Biochemist: Which surface does the nanobody cover? The target is a MoaF-like domain-containing protein from Flammeovirgaceae, possibly just one domain of it, and I number both chains sequentially, without an antibody scheme.

Target: MNKKDLAGKTLVYAYDNGESYQLDFEEKLVKWTCIAGSAKGYSGTEIYDFAEVAPDILFVSWLEKSREVVSAVFNLNTMKVFCSYVYEMEKHQWEGKIISFSGR

Starting nanobody: QVQLQESGGGLVQPGGSLRLSCAASGSTSIFFAMGWYRQDPGKGRELVALITIDGSTKYAGSVKGRFTISRDNAKNTVYLEMSSLKPEDTAVYYCNAKKTHRPIEGSEFWGQGTQVTVSS

The two are predicted to dock like this:
């Protein structure tokens, strides 16, 4: 799977802290939307990098306009997500569950 | 340390206009979201208008079509153009800013408030 294969797909997931997100993939851009939690209704569109690092294990990363660096691993075999991001020189790590992935 | 300073409040007659401004100092980062809340006596603060770093906006239904929010990212400043003001718009208006959409302690900031009074 490459970025052309990912284009048009939607990924929905929820972190253990109650924040939930939807990613809508295009070939070059990803739109993230917070669909539950304290940031519900916020969205942004970012240039992303992608690799399928093992069968059905997706690594996605991007830089947000607020200067946050986001890296996420989506394991479709276990339906788990792990996210690391950097905000103002502080590292944060969240984990949760994949709810759906369009076409899988 | 981030500080938010509101200006532009005051007394105005029904049907009148005001322009609120809020300048953020103490941060070199562009805020993810800036906005205005207002508070009636006996109620919590309620959202009036919100604008994100990409220019997307949200308005309370009671002010849609009468109020316009805008921001100047270079000045870290948010504006609220209020027109067709009604007595029901009388409240303390608070500036709010969030550095990130993520729920991180210390990333949300509030101003001291500015009074808007709509009365004849």
């Amino acid at each position: 799977m490459n970025k052309k294969d990912l284009a048009g797909k939607t990924l929905v997931y929820a972190y253990d802290n109650g924040e939930s997100y939807q990613l809508d993939f295009e070939e070059k851009l990803v739109k993230w939307t917070c669909i539950a939690g304290s940031a519900k209704g916020y969205s942004g569109t970012e240039i992303y990098d992608f690799a399928e690092v093992a069968p059905d294990i997706l690594f996605v990363s991007w830089l947000e306009k607020s200067r946050e660096v986001v890296s996420a691993v989506f394991n479709l075999n276990t339906m788990k997500v792990f996210c690391s991001y950097v905000y103002e020189m502080e590292k944060h790590q969240w984990e949760g569950k994949i709810i759906s992935f369009s076409g899988r | 340390q981030v500080q938010l300073q509101e200006s532009g409040g005051g007394l105005v007659q029904p049907g009148g206009s005001l322009r609120l401004s809020c300048a953020a100092s103490g941060s070199t980062s562009i805020f993810f979201a800036m906005g205005w809340y207002r508070q009636d006596p006996g109620k919590g603060r309620e959202l009036v208008a919100l604008i994100t770093i990409d220019g997307s906006t949200k308005y309370a239904g009671s002010v849609k079509g009468r109020f316009t929010i805008s921001r100047d990212n270079a000045k870290n400043t948010v504006y609220l153009e209020m027109s067709s003001l009604k007595p029901e718009d009388t409240a303390v208006y608070y500036c709010n800013a969030k550095k990130t959409h993520r729920p991180i302690e210390g990333s949300e900031f509030w101003g001291q408030g500015t009074q808007v009074t709509v009365s004849s």

Structural biologist: It covers a set of strands and adjoining loops, rich in aromatic residues such as the target's Y21, W32, Y42, Y85, Y87 and W94, with charged ones such as E19, E64, K65, E68 and E88 among them. Every structure and outcome here comes from computational prediction of the interface, with nothing measured.

Biochemist: What does K99L do, in the binder's CDR3?

Structural biologist: It is predicted to be harmful. In the parent sequence, our best so far, K99 lies against the target's Y87 and E88 and forms a salt bridge with E88. Leucine is uncharged and branched, but the mutant cannot be placed reliably, so it is unclear whether charge or shape matters.

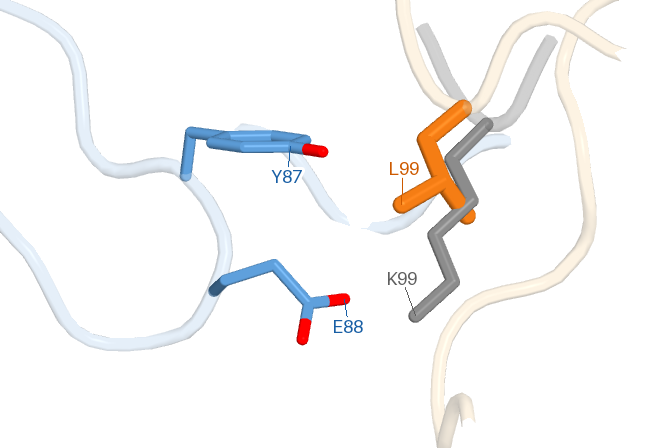
K99L beside the target's Y87 and E88, with the old side chain gray, the new one orange and target residues blue. Throughout, dashed lines are the polar contacts of just the one model drawn; the text goes by what most predictions agree on, which may be fewer bonds.

Biochemist: And K99L together with its neighbor, K98W?

Structural biologist: That mutant is also less likely to bind, by the model. K98 hydrogen-bonds to the target's Y42, and tryptophan replaces its flexible chain with a bulky ring. No dependable pose emerges, and since K99L is unfavorable alone, I cannot judge K98W separately.

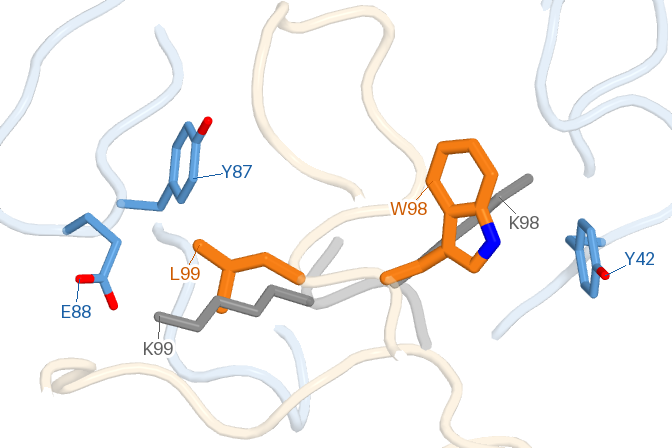
K98W and K99L with the target's Y42, Y87 and E88.

Biochemist: How about I53V in CDR2 with R102P in CDR3?

Structural biologist: The pair is expected to reduce affinity sharply. I53 rests against the target's K65, while R102 forms a salt bridge with E64 and lies along Y85 and W94. Valine is shorter, and proline removes the charge and constrains the backbone. Either could contribute, and the mutant's position is uncertain.

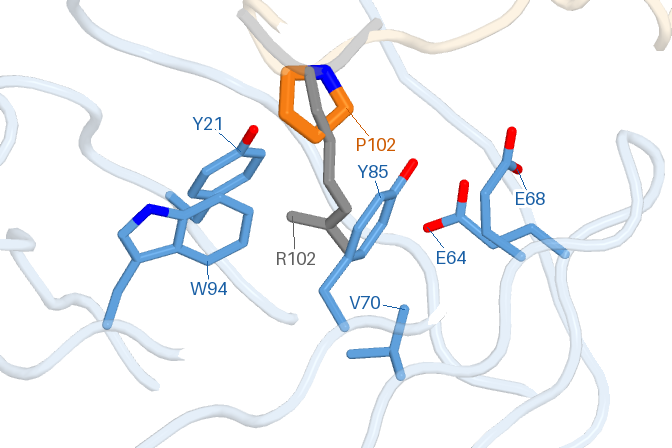
R102P amid the target's Y21, E64, Y85 and W94.

Biochemist: What about F32M, in CDR1?

Structural biologist: It is predicted to destabilize the complex. The binder's F32 sits against the target's W32 and Y42. Methionine is hydrophobic too, but may fit those rings less well than a flat phenyl group. That is an inference, as there is no trustworthy pose.

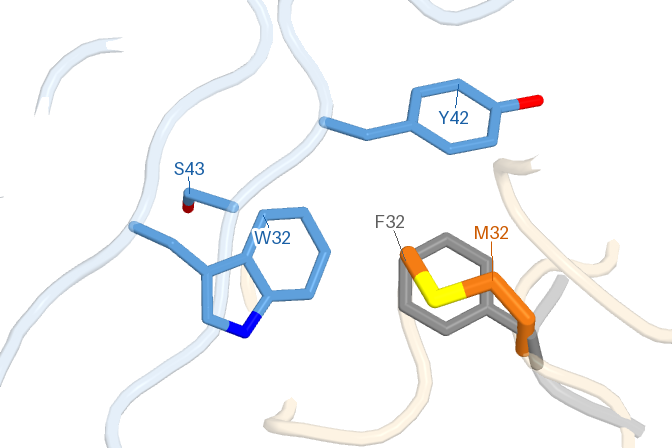
F32M near the target's W32, Y42 and S43.

Biochemist: Suppose F32L is combined with T52D in CDR2?

Structural biologist: By the model, binding becomes less likely. Both original residues touch the target's Y42, and F32 also meets W32. The mutations remove a ring and put a charge beside an aromatic surface, but with the binding mode unresolved, neither can be singled out.

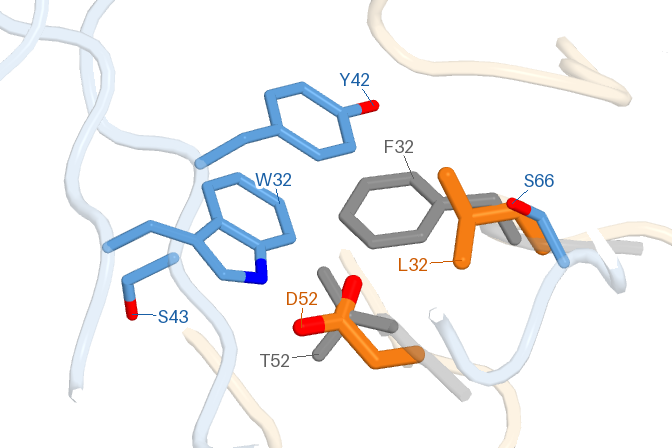
F32L and T52D with the target's W32, Y42, S43 and S66.

Biochemist: And F32Y with I53M?

Structural biologist: Together they are predicted to be harmful. Tyrosine adds a hydroxyl to the ring facing the target's W32 and Y42, and methionine replaces the branched side chain against K65. Both changes look conservative, yet the model settles on no clear arrangement that could explain the loss.

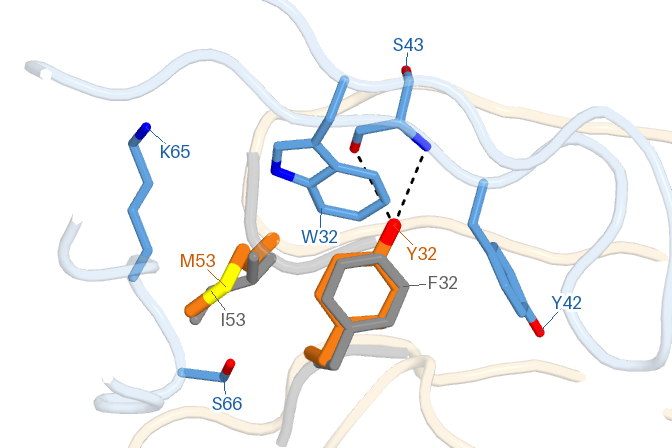
F32Y and I53M near the target's W32, Y42, K65 and S66.

Biochemist: What happens with A33R in CDR1 and H101P in CDR3?

Structural biologist: Affinity is expected to fall. A33 only grazes the target's Y42, whereas H101 hydrogen-bonds to Y21 and E64 and nestles among Y21, W32 and Y42. Proline cannot make those side-chain bonds, and arginine may crowd the interface. Without a reliable pose, both remain possibilities.

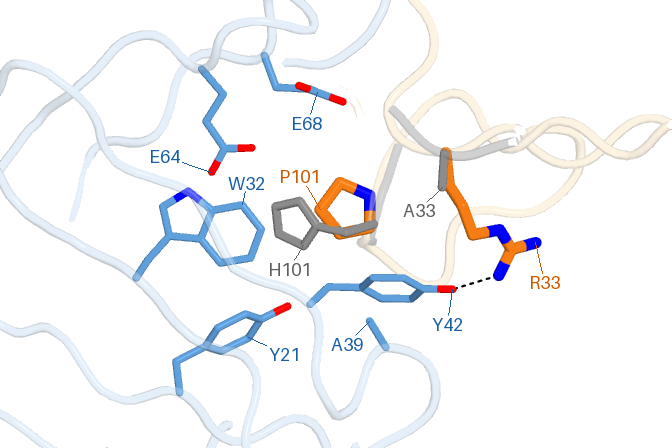
A33R and H101P with the target's Y21, W32, Y42 and E64.

Biochemist: What does S29E do in CDR1?

Structural biologist: It is predicted to be harmless, with no real gain either. Serine just brushes the target's E88, and glutamate brings a like charge close to it. The binder's K99 loses contact with Y87 and E88, and R102 with W94. These changes don't explain the even result, and the parent sequence stays.

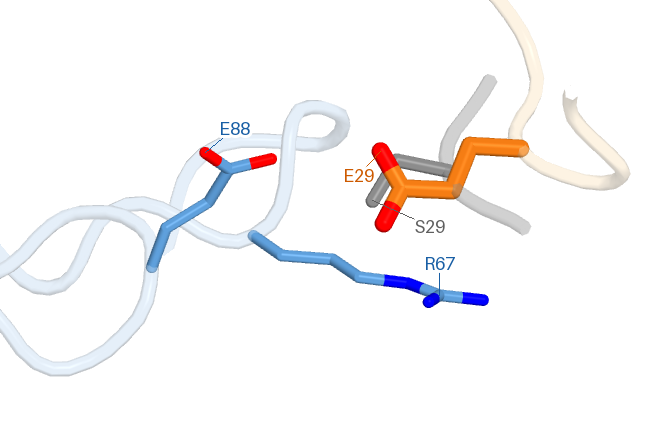
S29E near the target's R67 and E88.

Biochemist: And R102T, in CDR3?

Structural biologist: This mutation is predicted to destabilize the complex. Threonine has no charge to pair with the target's E64 and little length to lay along Y85 and W94. The mutant's pose is uncertain, but arginine's reach or charge plausibly matters, which would also fit the proline mutant.

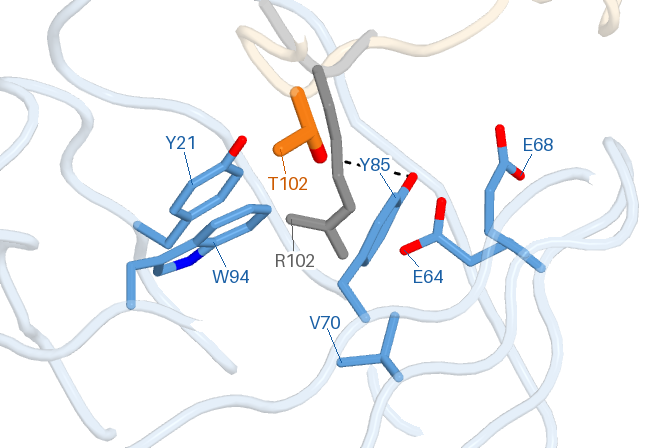
R102T amid the target's Y21, E64, Y85 and W94.

Biochemist: What about L50S in CDR2 with P103M in CDR3?

Structural biologist: This mutant is more likely to bind, by the model, and becomes the parent sequence. L50 leans on the target's Y42, whereas S50 hydrogen-bonds to it. P103 touches E19 and W94, whereas M103 touches E19 and G37 and makes a backbone hydrogen bond to E19, perhaps because it has the amide hydrogen that proline lacks.

Nearby, the binder's T100 switches its hydrogen bond from E68 to Y85. H101 gains a backbone bond to Y21 and trades packing with Y42 for E64, and R102 loses its salt bridge to E64. I cannot divide the credit between the mutations.

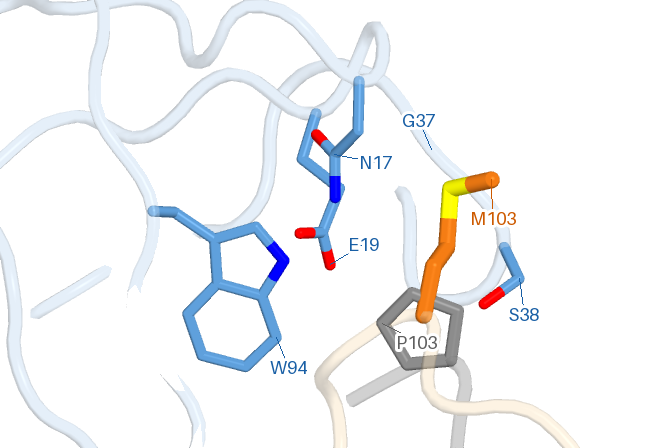
P103M with the target's E19, G37 and W94.

Biochemist: How does F32L fare alone on this parent sequence?

Structural biologist: It is expected to reduce affinity. Leucine gives up the contacts with the target's W32 and Y42 and merely skims S66. As with methionine, hydrophobicity alone seems a poor substitute for phenylalanine's shape.

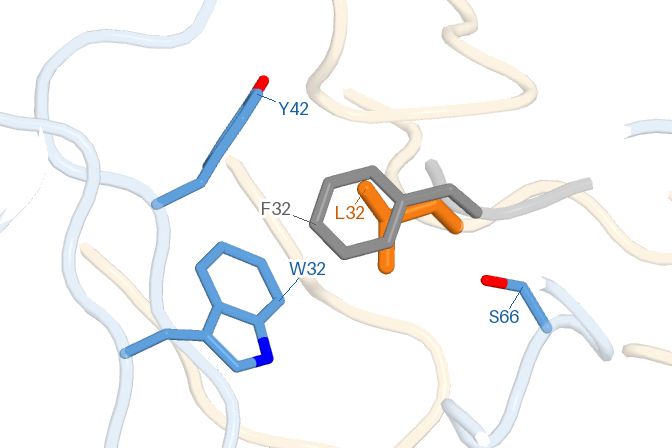
F32L with the target's W32, Y42 and S66.

Biochemist: And T100I, in CDR3?

Structural biologist: The prediction is that it is harmful. Isoleucine lacks the hydroxyl that bonds to the target's Y85, and meets A39 and Y42 instead as the pose shifts. The binder's T28 and I30 gain hydrogen bonds to E88 and the S66 backbone, respectively, but T52 leaves Y42 and H101 loses its bonds to Y21. Threonine may help hold CDR3 in register.

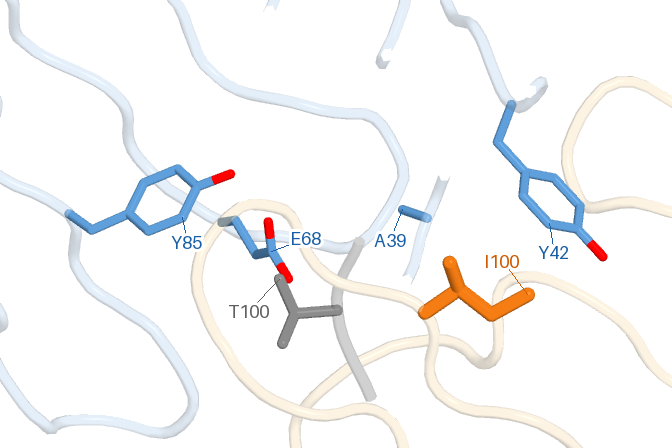
T100I among the target's A39, Y42, E68 and Y85.

Biochemist: What about K98H with M103K, both in CDR3?

Structural biologist: That mutant is less likely to bind, by the model. K98 now only brushes the target's S38, and histidine finds no stable partner. K103 keeps the backbone bond and contact with E19 but loses G37, and the binder's R102 comes away from E19. Lysine forms no salt bridge despite the nearby acid, though either mutation could be responsible.

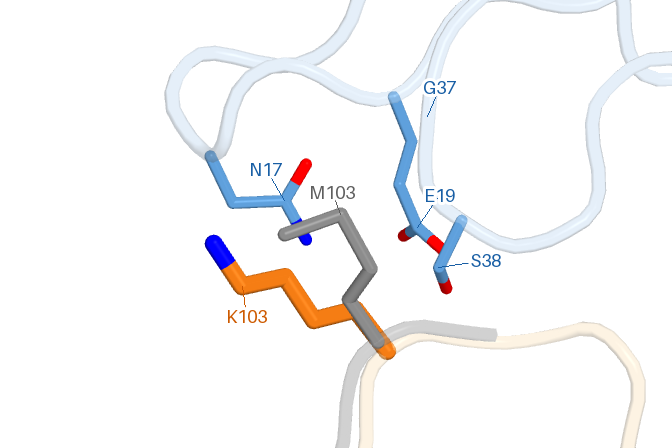
M103K near the target's N17, E19, G37 and S38.

Biochemist: What does S29K do in CDR1?

Structural biologist: It is expected to enhance affinity, and it is carried forward. Where serine hardly reaches the target's E88, lysine forms a salt bridge with E68 and a hydrogen bond to the S66 backbone. A long, positive side chain seems to suit this acidic edge, where glutamate offers no gain.

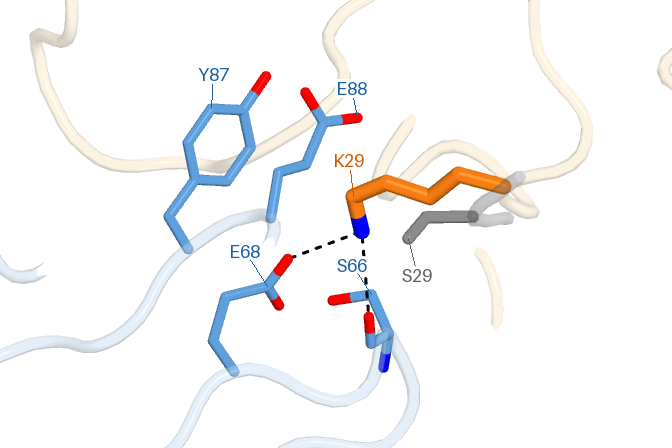
S29K with the target's S66, E68, Y87 and E88.

Biochemist: And next door, I30V?

Structural biologist: Predicted affinity is essentially unchanged, so the parent sequence stays. Either residue makes only glancing contact with the target's S66, which may be why trimming it matters little. The binder's K29 loses its hydrogen bond to S66, and S50 its bond to Y42, at no evident cost.

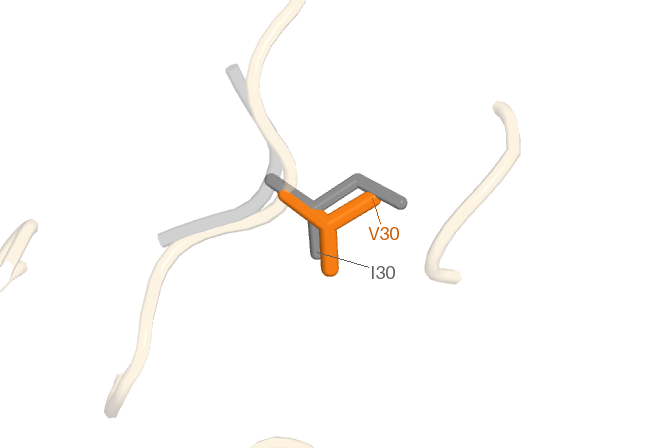
I30V, with no target residue close enough to be drawn.

Biochemist: What happens with K99A in CDR3?

Structural biologist: It is predicted to stabilize the complex, and joins the parent sequence. Alanine keeps contact with the target's Y87 while giving up E88 and the salt bridge. Elsewhere, the binder's D54 gains a salt bridge with K65, K58 meets Y42 and S107 meets Y87, although A33 leaves Y42. So the E88 bridge is dispensable here. A small residue may let the binder settle in a way leucine does not, though K99L belongs to an earlier parent sequence.

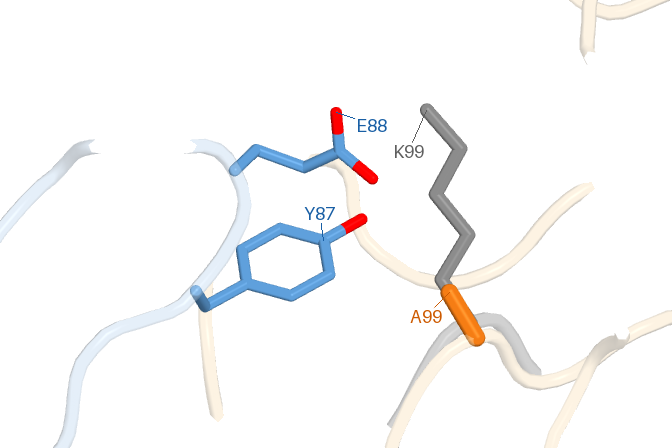
K99A beside the target's Y87 and E88.

Biochemist: How about I104T, further along CDR3?

Structural biologist: It is predicted to be very harmful. Isoleucine fits among the target's Y85, Y87, H92 and W94, and threonine swaps that packing for a hydrogen bond to Y85. The binder's T100 switches its bond from Y85 to E68, K29 loses its salt bridge and I53 leaves S66, despite new contacts for K29 and A33. This aromatic cluster appears to need a substantial nonpolar side chain.

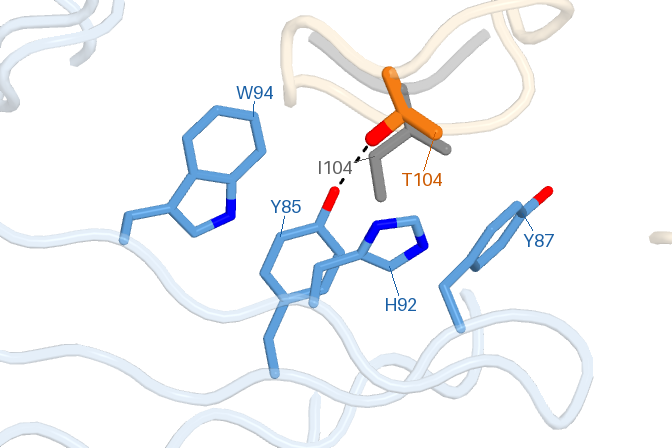
I104T among the target's Y85, Y87, H92 and W94.

Biochemist: And F32Y in CDR1 with K58Y in CDR2?

Structural biologist: The model makes this mutant less likely to bind. Y32 retains the contacts with the target's W32 and Y42 and adds a hydrogen bond to the S43 backbone. However, Y58 has no lasting contact where lysine lies against Y42, and the binder's H101 loses its backbone bond to Y21. F32Y never appears alone, so its own effect remains open.

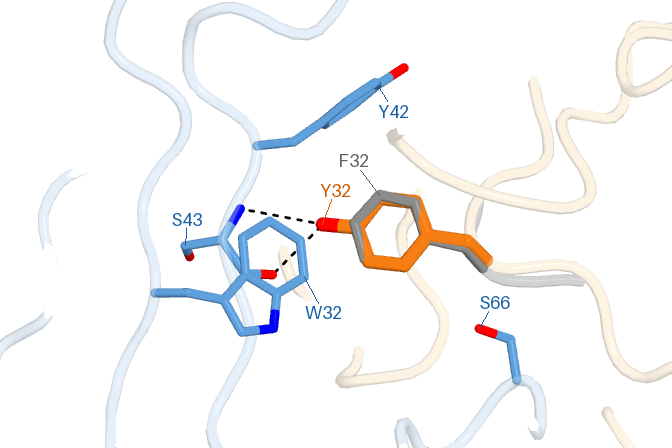
F32Y with the target's W32, Y42, S43 and S66.

Biochemist: What does D54I do in CDR2?

Structural biologist: It is expected to reduce affinity greatly. Aspartate forms a salt bridge with the target's K65 and a hydrogen bond to the T45 backbone. Isoleucine still touches K65 but can make neither bond. In CDR3, H101 also loses its backbone bond to Y21, and R102 its packing with E19, suggesting that this polar anchor helps seat the whole binder.

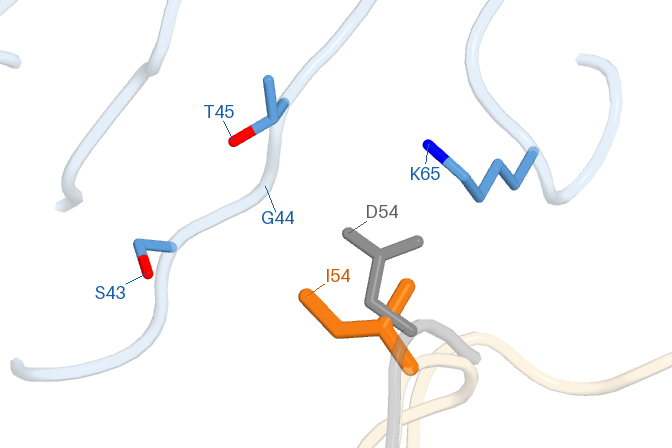
D54I near the target's S43, G44, T45 and K65.

Biochemist: Which design is best overall?

Structural biologist: The one carrying S29K, L50S, K99A and P103M. By the model, it is far more likely to bind than the starting nanobody, though its predicted interface is only moderately confident.

Final nanobody: QVQLQESGGGLVQPGGSLRLSCAASGSTKIFFAMGWYRQDPGKGRELVASITIDGSTKYAGSVKGRFTISRDNAKNTVYLEMSSLKPEDTAVYYCNAKATHRMIEGSEFWGQGTQVTVSS

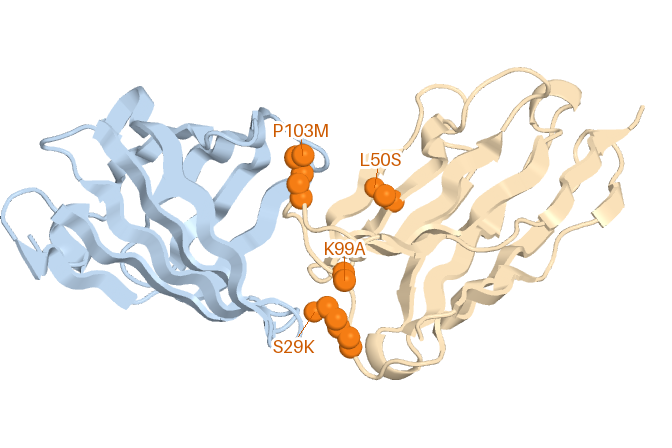
The whole final complex, with the target pale blue, the binder pale orange and side chains that differ from the start as orange spheres.

Biochemist: So what does this target want from a binder?

Structural biologist: The predictions favor nonpolar packing on its aromatic patches, with well-placed polar anchors around them. The clearest cases are the binder's I104, among the target's Y85, Y87, H92 and W94, and D54, which engages K65 and the T45 backbone. They also favor phenylalanine at binder position 32 against W32 and Y42, threonine at 100 bonding to Y85, lysine at 29 reaching E68, and a small residue at 99 beside Y87.

The long R102 spans the target's Y15, Y21, Y85 and W94 and ends up paired with E19. H101 bonds to Y21 and E64, S50 to Y42, and M103 through its backbone to E19, although the value of each of these last three is not isolated.

The predictions argue against making binder position 104 small and polar, replacing the polar groups at 54 or 100 with hydrocarbon, shortening 102, or putting an aliphatic chain at 32 or leucine at 99. A new hydrogen bond is no assured gain if it costs packing against the target's rings.